Design review: a nanobody against a DUF968 domain-containing protein

The target is a DUF968 domain-containing protein from Gammaproteobacteria, and the chain shown may be one domain of a longer protein.
Target sequence: MIPKSKAWRSERYLAWVRSLPCCMTGEEGCEAHHVIGLGWGLSGWGLKAPDSFVMPLTPWAHRMVHQRAEWQPWQVEWLQQTIRAGLTEFANDPDIREQLTHALAFIAAREGATA
Starting nanobody: QVQLQESGGGLVQAGGSLRLSCAASRSIPNIHYSNWYRQPPGMQRELVATINSDGGAMYADSVKGRFTISRDRARNTVYLQMNSLKPEDTGVYYCNAVQDLNGLMNFRRYWGQGTQVTVSS

Folding the sequences together gives this model.
């Protein structure tokens, strides 16, 4: 469970995510899209998921995920893909590594073992 | 060394159909995405359709319901079936394949040379 007092934020991580190719199409030119719609309690009601729960999507792909519910389950695989790449990129940044490790464990507990 | 080659373009009347093919010269391991783009005369290239490794397909709003992307892995070929063609669909169509080199989002991209589609009114 992500602590209630404050969601983790890291502009360094977000900037790196925006440099990655789109999880939907492989295109460049991405935003850092925070996970939505999976029932994880991380978003909705004005809440935004911690920055460890982002994935690179172009603005077009980001719009598709919001508009078409059939794409929302794909976020699980896209997050895992992004986080694994991030653990390699930030191996020497203990704060980012800790948060990405926690996020990956969170996802595995909910979806990764049964997907 | 791997090359993509588009074929199937040409001149067609509005309302007609064409099927574009994008053949790879040999199998490319770990293709994550295959995409079709088009470049209308005097405009920027735009995404038309994408298909991922699990068969999920997505389309630009301007072609949704008229175009279908599909893949034949045995022939190393991706297709774009284009129905109910309009003059606005005129342009050069390019295919693109995106390979994940290491499973960590290190992508290599392959592009075809393009095939002309002209839809007359």
């Amino acid at each position: 469970m992500i602590p209630k007092s404050k969601a983790w934020r890291s502009e360094r991580y977000l900037a790196w995510v925006r440099s990655l190719p789109c999880c939907m199409t492989g295109e460049e030119g991405c935003e850092a899209h925070h996970v939505i719609g999976l029932g994880w309690g991380l978003s909705g009601w004005g809440l935004k998921a911690p920055d460890s729960f982002v994935m690179p999507l172009t603005p077009w792909a980001h719009r598709m995920v919001h508009q078409r519910a059939e794409w929302q389950p794909w976020q699980v695989e896209w997050l895992q893909q992004t986080i694994r790449a991030g653990l390699t990129e930030f191996a020497n940044d203990p704060d980012i590594r800790e948060q990405l490790t926690h996020a990956l464990a969170f996802i595995a507990a909910r979806e990764g073992a049964t997907a | 060394q791997v090359q993509l080659q588009e074929s199937g373009g040409g001149l067609v009347q509005a309302g007609g159909s064409l099927r574009l093919s994008c053949a790879a010269s040999r199998s490319i391991p770990n293709i994550h995405y295959s995409n079709w783009y088009r470049q209308p005369p005097g405009m920027q290239r735009e995404l038309v359709a994408t298909i991922n490794s699990d068969g999920g397909a997505m389309y630009a709003d301007s072609v949704k319901g008229r175009f279908t992307i599909s893949r034949d892995r045995a022939r190393n070929t991706v297709y774009l079936q284009m129905n109910s063609l309009k003059p606005e669909d005129t342009g050069v169509y390019y295919c693109n394949a995106v390979q994940d080199l290491n499973g960590l989002m290190n992508f290599r991209r392959y592009w075809g040379q393009g095939t002309q589609v002209t839809v007359s009114s």
Every structure here is modeled, and every effect on binding is an estimate from those models that no experiment has tested. Both chains are numbered sequentially as shown, so nanobody positions do not follow an antibody numbering scheme.

The first round makes the substitution Y33→A in CDR1, the first of the binder's three variable loops. In the starting design, Y33 hydrogen-bonds to the backbone of the target's C23 and lies against the target's C23, M24, T25 and G26. In comparison to the starting design, the binder carrying Y33→A shows a predicted gain in affinity for the target, and it becomes the working design. A33 keeps only a contact with the target's T25, while the neighboring binder residue H32 gives up its hydrogen bond to the target's Q81 and forms one to the backbone of C23. The contacts do not explain the gain, since more are lost than made. At most they suggest that a large aromatic ring is not needed here.

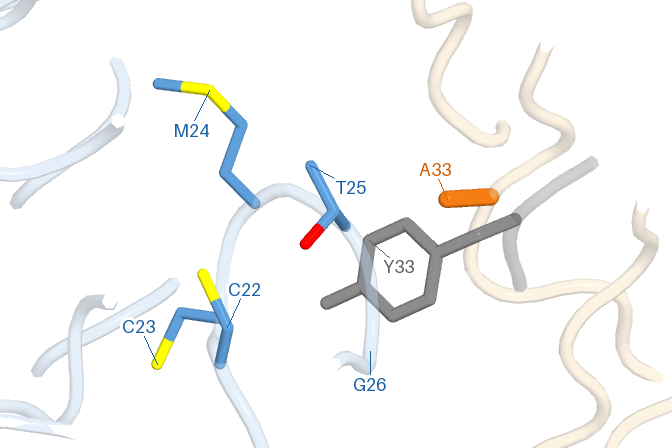
Close-up of Y33→A, with the old side chain in gray, the new one in orange and the target's C22, C23, M24, T25 and G26 in blue. Dashes in these pictures mark polar contacts in a single prediction; some don't hold up in repeat predictions, and the text doesn't count them.

The second round turns to CDR2 with M58→Q. In the working design, M58 rests on the target's M64 and W71, a greasy surface. The binder is altered by M58→Q, and its predicted grip on the target is thereby kept as it was, so M58 stays. Q58 hydrogen-bonds to the target's W71 and also lies against W71 and W74, and the backbone of the binder's Y59 gains a hydrogen bond to the target's R68. A likely reading is that the new polar contacts roughly pay for the loss of a hydrophobic side chain.

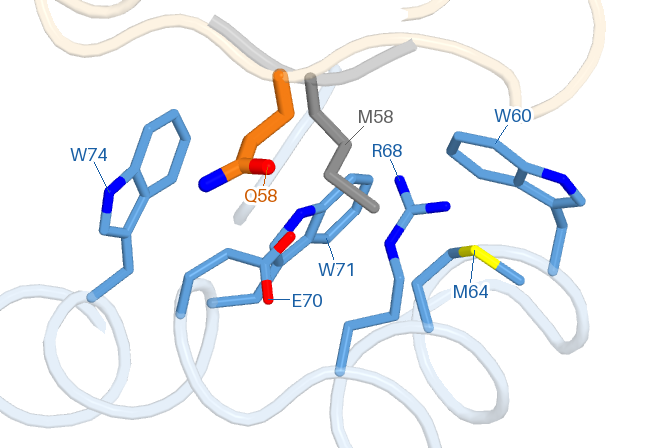
Close-up of M58→Q beside the target's W60, M64, R68, E70, W71 and W74.

The next round substitutes H32→Y in CDR1. Here H32 makes the hydrogen bond to the backbone of the target's C23 that appeared with A33. Against the target, H32→Y makes for a better binder by prediction, and the working design now carries both Y32 and A33. Y32 keeps the hydrogen bond to the backbone of C23, adds one to the target's Q81, and lays its ring against both residues. Tyrosine pairs a broad aromatic face with a polar hydroxyl, which probably suits a spot that offers both surface and hydrogen-bonding partners.

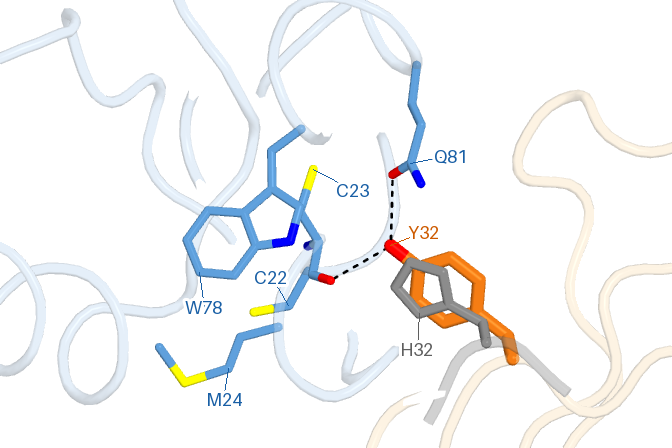
Close-up of H32→Y beside the target's C22, C23, M24, W78 and Q81.

The following round is L104→F in CDR3, the longest variable loop. L104 sits against the target's A85 and T88. In comparison to the working design, the binder carrying L104→F shows a predicted loss of affinity for the target, and L104 is retained. F104 touches the target's R84 and A85 but no longer reaches T88. The larger, flatter ring perhaps fits this small-residue surface less well than the compact leucine.

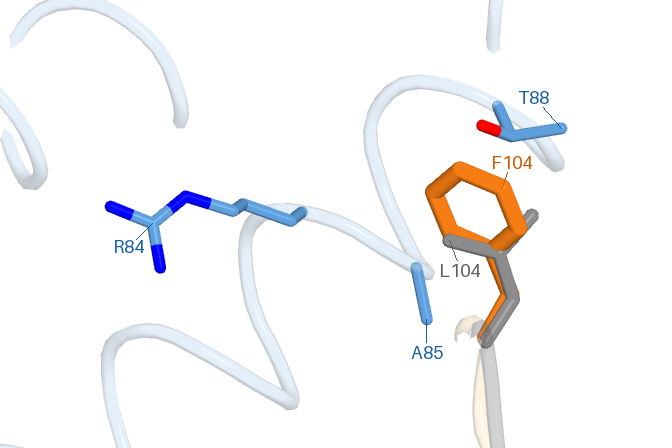
Close-up of L104→F beside the target's R84, A85 and T88.

Next comes V98→W, at the start of CDR3. V98 is a small hydrophobic residue resting on the target's G26. The binder is altered by V98→W, and its grip on the target is thereby loosened, with a large predicted drop. The working design keeps V98. W98 touches the target's G26 and E27, and the binder's M105 picks up the target's T82. Elsewhere, though, the binder's R109 loses its hydrogen bond to the backbone of G26, and the binder's K64 loses its salt bridge with the target's E70. Tryptophan is far bulkier than valine, so the likely problem is crowding that disturbs the binder's better contacts nearby.

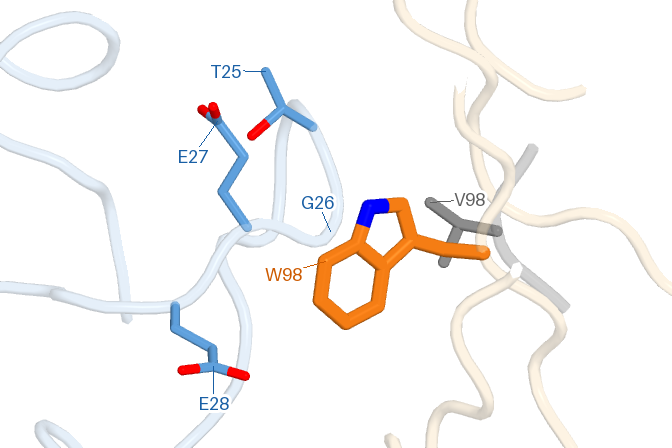
Close-up of V98→W beside the target's T25, G26, E27 and E28.

The round after that is N35→I in CDR1. N35 hydrogen-bonds to the backbone of the target's T25. Against the target, N35→I makes for an unchanged binder as far as the prediction can tell, and N35 stays. I35 touches T25 without the hydrogen bond. The binder's Y37 loses its contacts with the target's E27, including a hydrogen bond, while T50 moves from T25 to the target's W71 and W74, and M58 reaches the target's E70. The new nonpolar contacts may offset the lost polar ones.

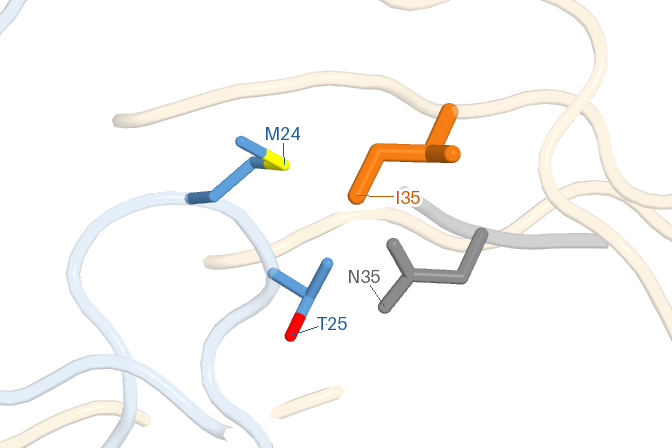
Close-up of N35→I beside the target's M24 and T25.

A paired round then combines T50→N and Y59→F, both in CDR2. T50 lies against the target's M24 and T25, whereas Y59 only grazes the target's W60, M64 and R68. In comparison to the working design, the binder carrying T50→N and Y59→F shows no predicted change in affinity for the target, and neither substitution is carried forward. N50 hydrogen-bonds to the backbone of M24, F59 comes only lightly near the target's W71, and the binder's N35 gains contact with T25. Because the two come together, the result cannot say whether each is neutral or one offsets the other.

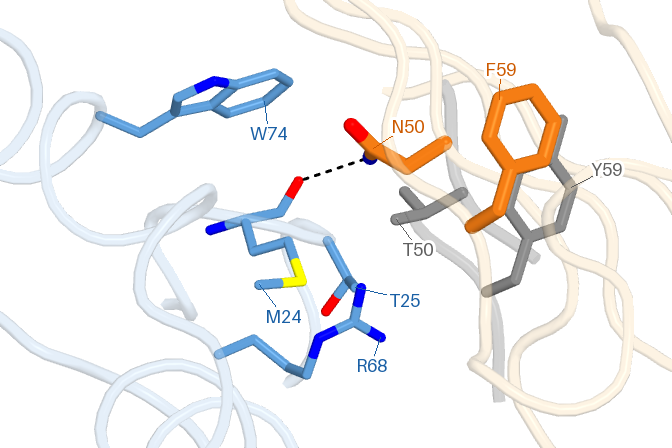
Close-up of T50→N and Y59→F beside the target's M24, T25, R68 and W74.

The next round returns to position 104 in CDR3 with L104→H. As before, the leucine covers the target's A85 and T88. The binder is altered by L104→H, and its predicted grip on the target is thereby loosened, so L104 stays again. H104 touches only A85. Histidine is more polar than leucine, and it probably gives less hydrophobic cover here. Phenylalanine also loses T88 at this position, so contact with that residue may matter.

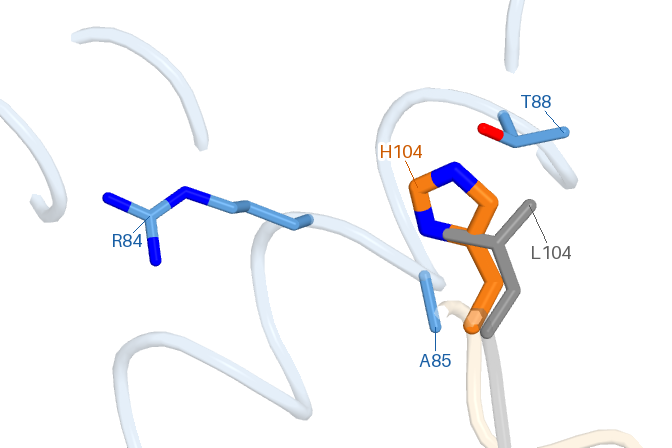
Close-up of L104→H beside the target's R84, A85 and T88.

Next is N52→L in CDR2. N52 sits against the target's W74. Against the target, N52→L makes for a worse binder by prediction, and N52 is kept. L52 touches the same tryptophan, so the contacts do not account for the loss. One possibility is that a polar side chain is simply more at ease at this spot.

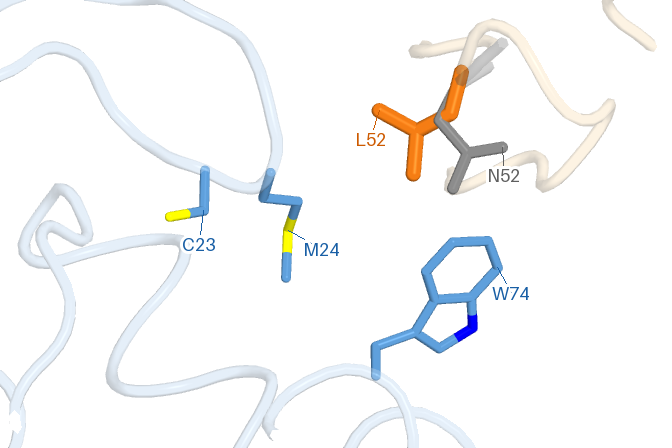
Close-up of N52→L beside the target's C23, M24 and W74.

The following round is N35→H, back in CDR1, where the asparagine holds its hydrogen bond to the backbone of the target's T25. In comparison to the working design, the binder carrying N35→H shows no predicted change in affinity for the target, and N35 remains. H35 hydrogen-bonds to the backbone of the target's M24 instead, and the whole binder settles in a somewhat shifted position. The binder's Y37 loses the target's E27, and T50 trades T25 for the target's W74. M58 gains E70 and D61 gains R68, both on the target. As with isoleucine at this position, gains and losses appear to balance.

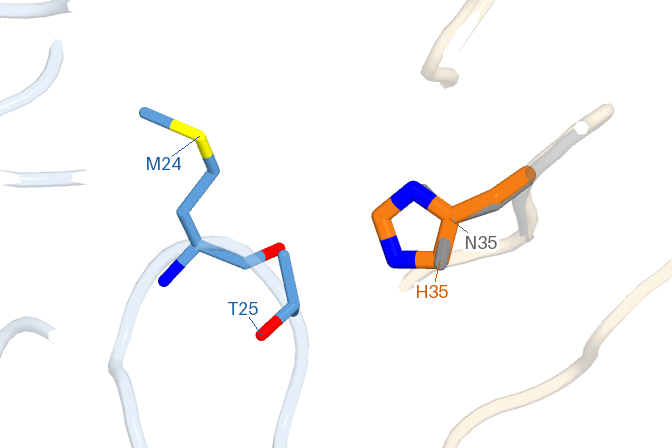
Close-up of N35→H beside the target's M24 and T25, with the old binder laid onto the shifted pose.

The round after that places a side chain where there was none, with G56→Q in CDR2. G56 comes only faintly near the target's W74. The binder is altered by G56→Q, and its predicted grip on the target is thereby kept as it was, so the glycine stays. Q56 lies against the target's W71 and W74. The added contact may be paid for by the flexibility glutamine gives up to make it.

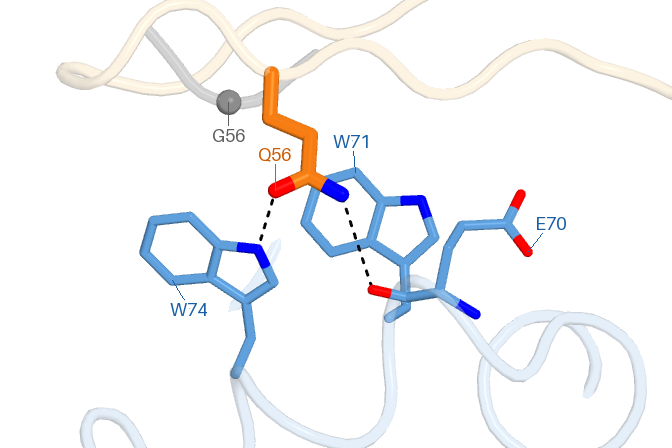
Close-up of G56→Q beside the target's E70, W71 and W74.

Another paired round joins D54→E and M58→A, both in CDR2. D54 sits close to the target's E77, an unfavorable pairing of like charges. In the current model, M58 covers the target's M24, W71, W74 and W78. Against the target, D54→E and M58→A together make for a better binder by prediction, and both enter the working design. E54 now lies against W74, though it is still near E77. A58 touches the target's W60, M64 and W71, and the binder's T50 gains W60. The binder's K64 loses its salt bridge with the target's E70. The longer acid's reach to W74 and the closer fit around the small alanine are both plausible contributors, but nothing here separates them.

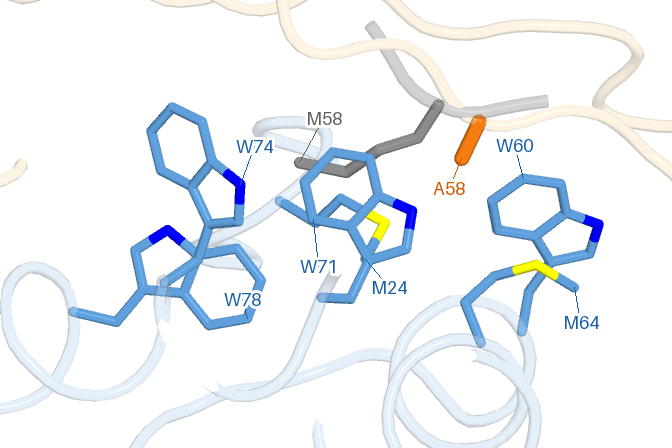
Close-up of M58→A, from the round that also carries D54→E, beside the target's M24, W60, M64, W71, W74 and W78.

On this new background, the next round is N52→T in CDR2, where N52 still touches the target's W74. In comparison to the working design, the binder carrying N52→T shows no predicted change in affinity for the target, and N52 stays. T52 touches both W71 and W74 on the target. The binder's E54 moves away from the like-charged E77, but D61 loses its salt bridge with the target's R68, and K64 loses contact with that arginine too. Relief of one repulsion may be cancelled by loss of one attraction.

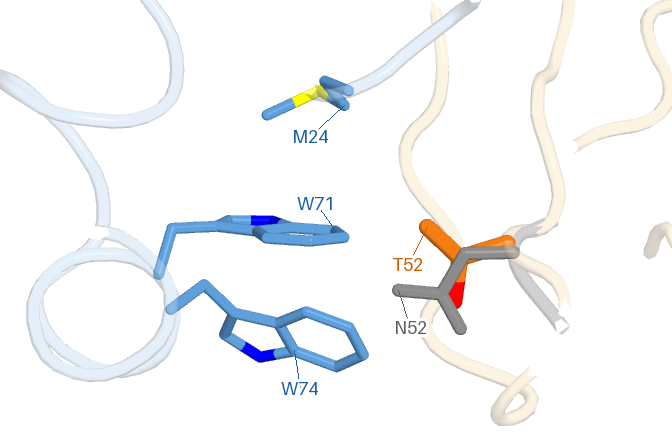
Close-up of N52→T beside the target's M24, W71 and W74.

The following round is M105→I in CDR3. M105 reaches the target's P21 and Q81. The binder is altered by M105→I, and its predicted grip on the target is thereby kept as it was, so M105 stays. I105 touches the target's A85 instead, while the neighboring L104 loses both A85 and T88. Both side chains are hydrophobic and similar in size, which may be why the exchange is tolerated.

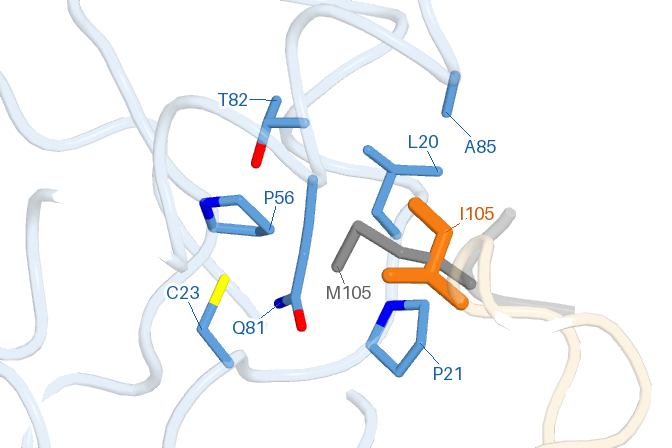
Close-up of M105→I beside the target's L20, P21, C23, P56, Q81, T82 and A85.

Next is R109→T, near the end of CDR3. R109 hydrogen-bonds to the backbone of the target's G26 and forms a salt bridge with the target's E28. Against the target, R109→T makes for an unchanged binder by prediction, and R109 is kept. T109 has no lasting contact with the target, and the only gain is M105 touching the target's P56. The contacts do not explain why so much can go at no predicted cost. Perhaps the salt bridge is exposed to water and contributes little.

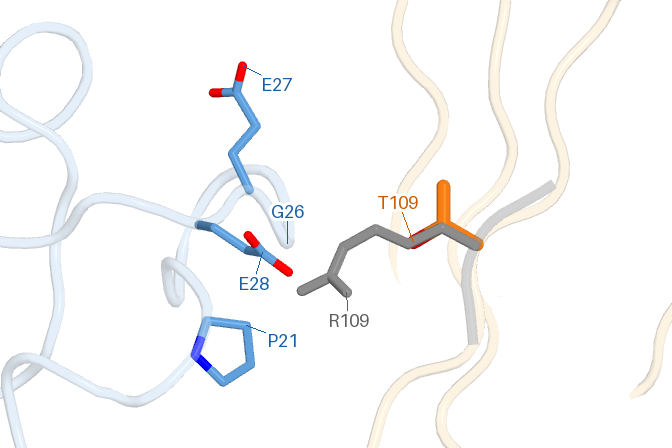
Close-up of R109→T beside the target's P21, G26, E27 and E28.

A further paired round combines T50→S and N52→L in CDR2. T50 touches the target's M24, T25 and W60, and N52 touches W74. In comparison to the working design, the binder carrying T50→S and N52→L shows no predicted change in affinity for the target, and neither is adopted. S50 keeps only T25, L52 spreads over M24, W71 and W74, and the binder's A58 loses the target's M64. The extra hydrophobic contact from L52 may make up for what the smaller serine gives away. N52→L fared worse alone, but on an earlier background, so the two results are not directly comparable.

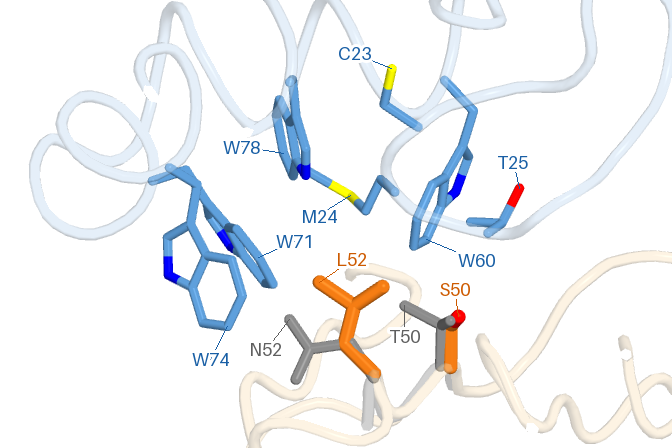
Close-up of T50→S and N52→L beside the target's C23, M24, T25, W60, W71, W74 and W78.

The round that follows pairs T50→S with A58→V, again in CDR2. T50 has the same three target neighbors, and A58 touches the target's W60, M64 and W71. The binder is altered by T50→S and A58→V, and its predicted grip on the target is thereby kept as it was, so T50 and A58 both stay. S50 only brushes M24 and T25, while V58 keeps all of the alanine's contacts and adds M24. Valine's extra bulk may compensate for the weaker contact at position 50, though the pair cannot show this.

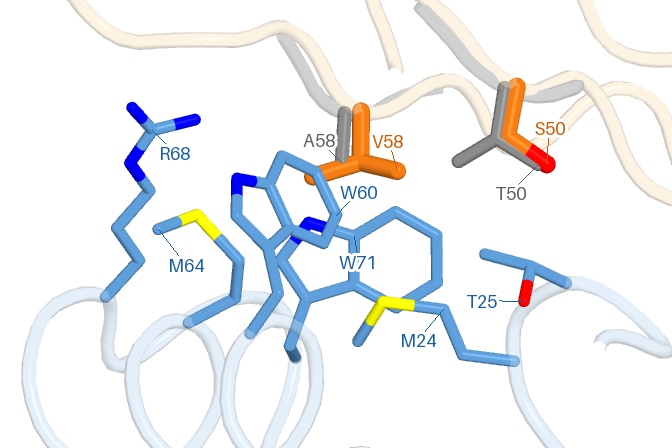
Close-up of T50→S and A58→V beside the target's M24, T25, W60, M64, R68 and W71.

No later round follows, so the best design overall is the one carrying H32→Y, Y33→A, D54→E and M58→A. It is predicted to bind far better than the starting design, and its modeled interface is a confident one.
Final nanobody: QVQLQESGGGLVQAGGSLRLSCAASRSIPNIYASNWYRQPPGMQRELVATINSEGGAAYADSVKGRFTISRDRARNTVYLQMNSLKPEDTGVYYCNAVQDLNGLMNFRRYWGQGTQVTVSS

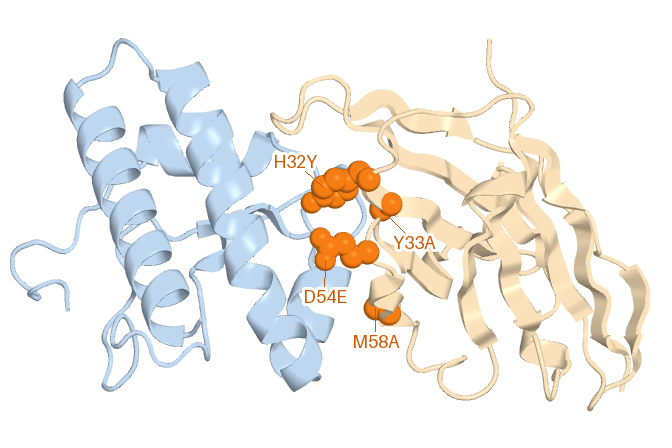
The whole final complex, with the target in pale blue, the binder in pale orange and the side chains that differ from the start as orange spheres.

What this target wants, as far as the predictions go, is a binder that meets its 20s loop with CDR1, its tryptophan-lined helices with CDR2, and its R84 to T88 stretch with CDR3. In CDR1, they favor an aromatic side chain with a hydroxyl at position 32, facing the target's C23 and Q81, and a small residue at 33. Position 35 accepts asparagine, isoleucine or histidine about equally.

In CDR2, the predictions favor E54 and A58 as a pair beside the target's W60, M64, W71 and W74, with the credit unassigned between them. Glutamine in place of the original methionine at 58 brings no change. Asparagine is the safe choice at 52: threonine matches it, while leucine alone is worse on the earlier background and neutral with T50→S on the later one. Position 50 has been varied only in pairs, so its own preference is open. Filling in G56 earns nothing.

In CDR3, leucine at 104 is the clearest requirement, since both phenylalanine and histidine are predicted to weaken binding. V98 should stay small, because tryptophan there gives the largest predicted loss. Position 105 takes methionine or isoleucine, and R109 looks replaceable despite its salt bridge. Y37, L47, D61, K64 and F107 also touch the target in the final model, but they have not been varied, so their importance is unknown. The broader caution is that added contacts alone are a poor guide: several substitutions gain them without any predicted benefit, and Y33→A loses them and is still predicted to improve binding.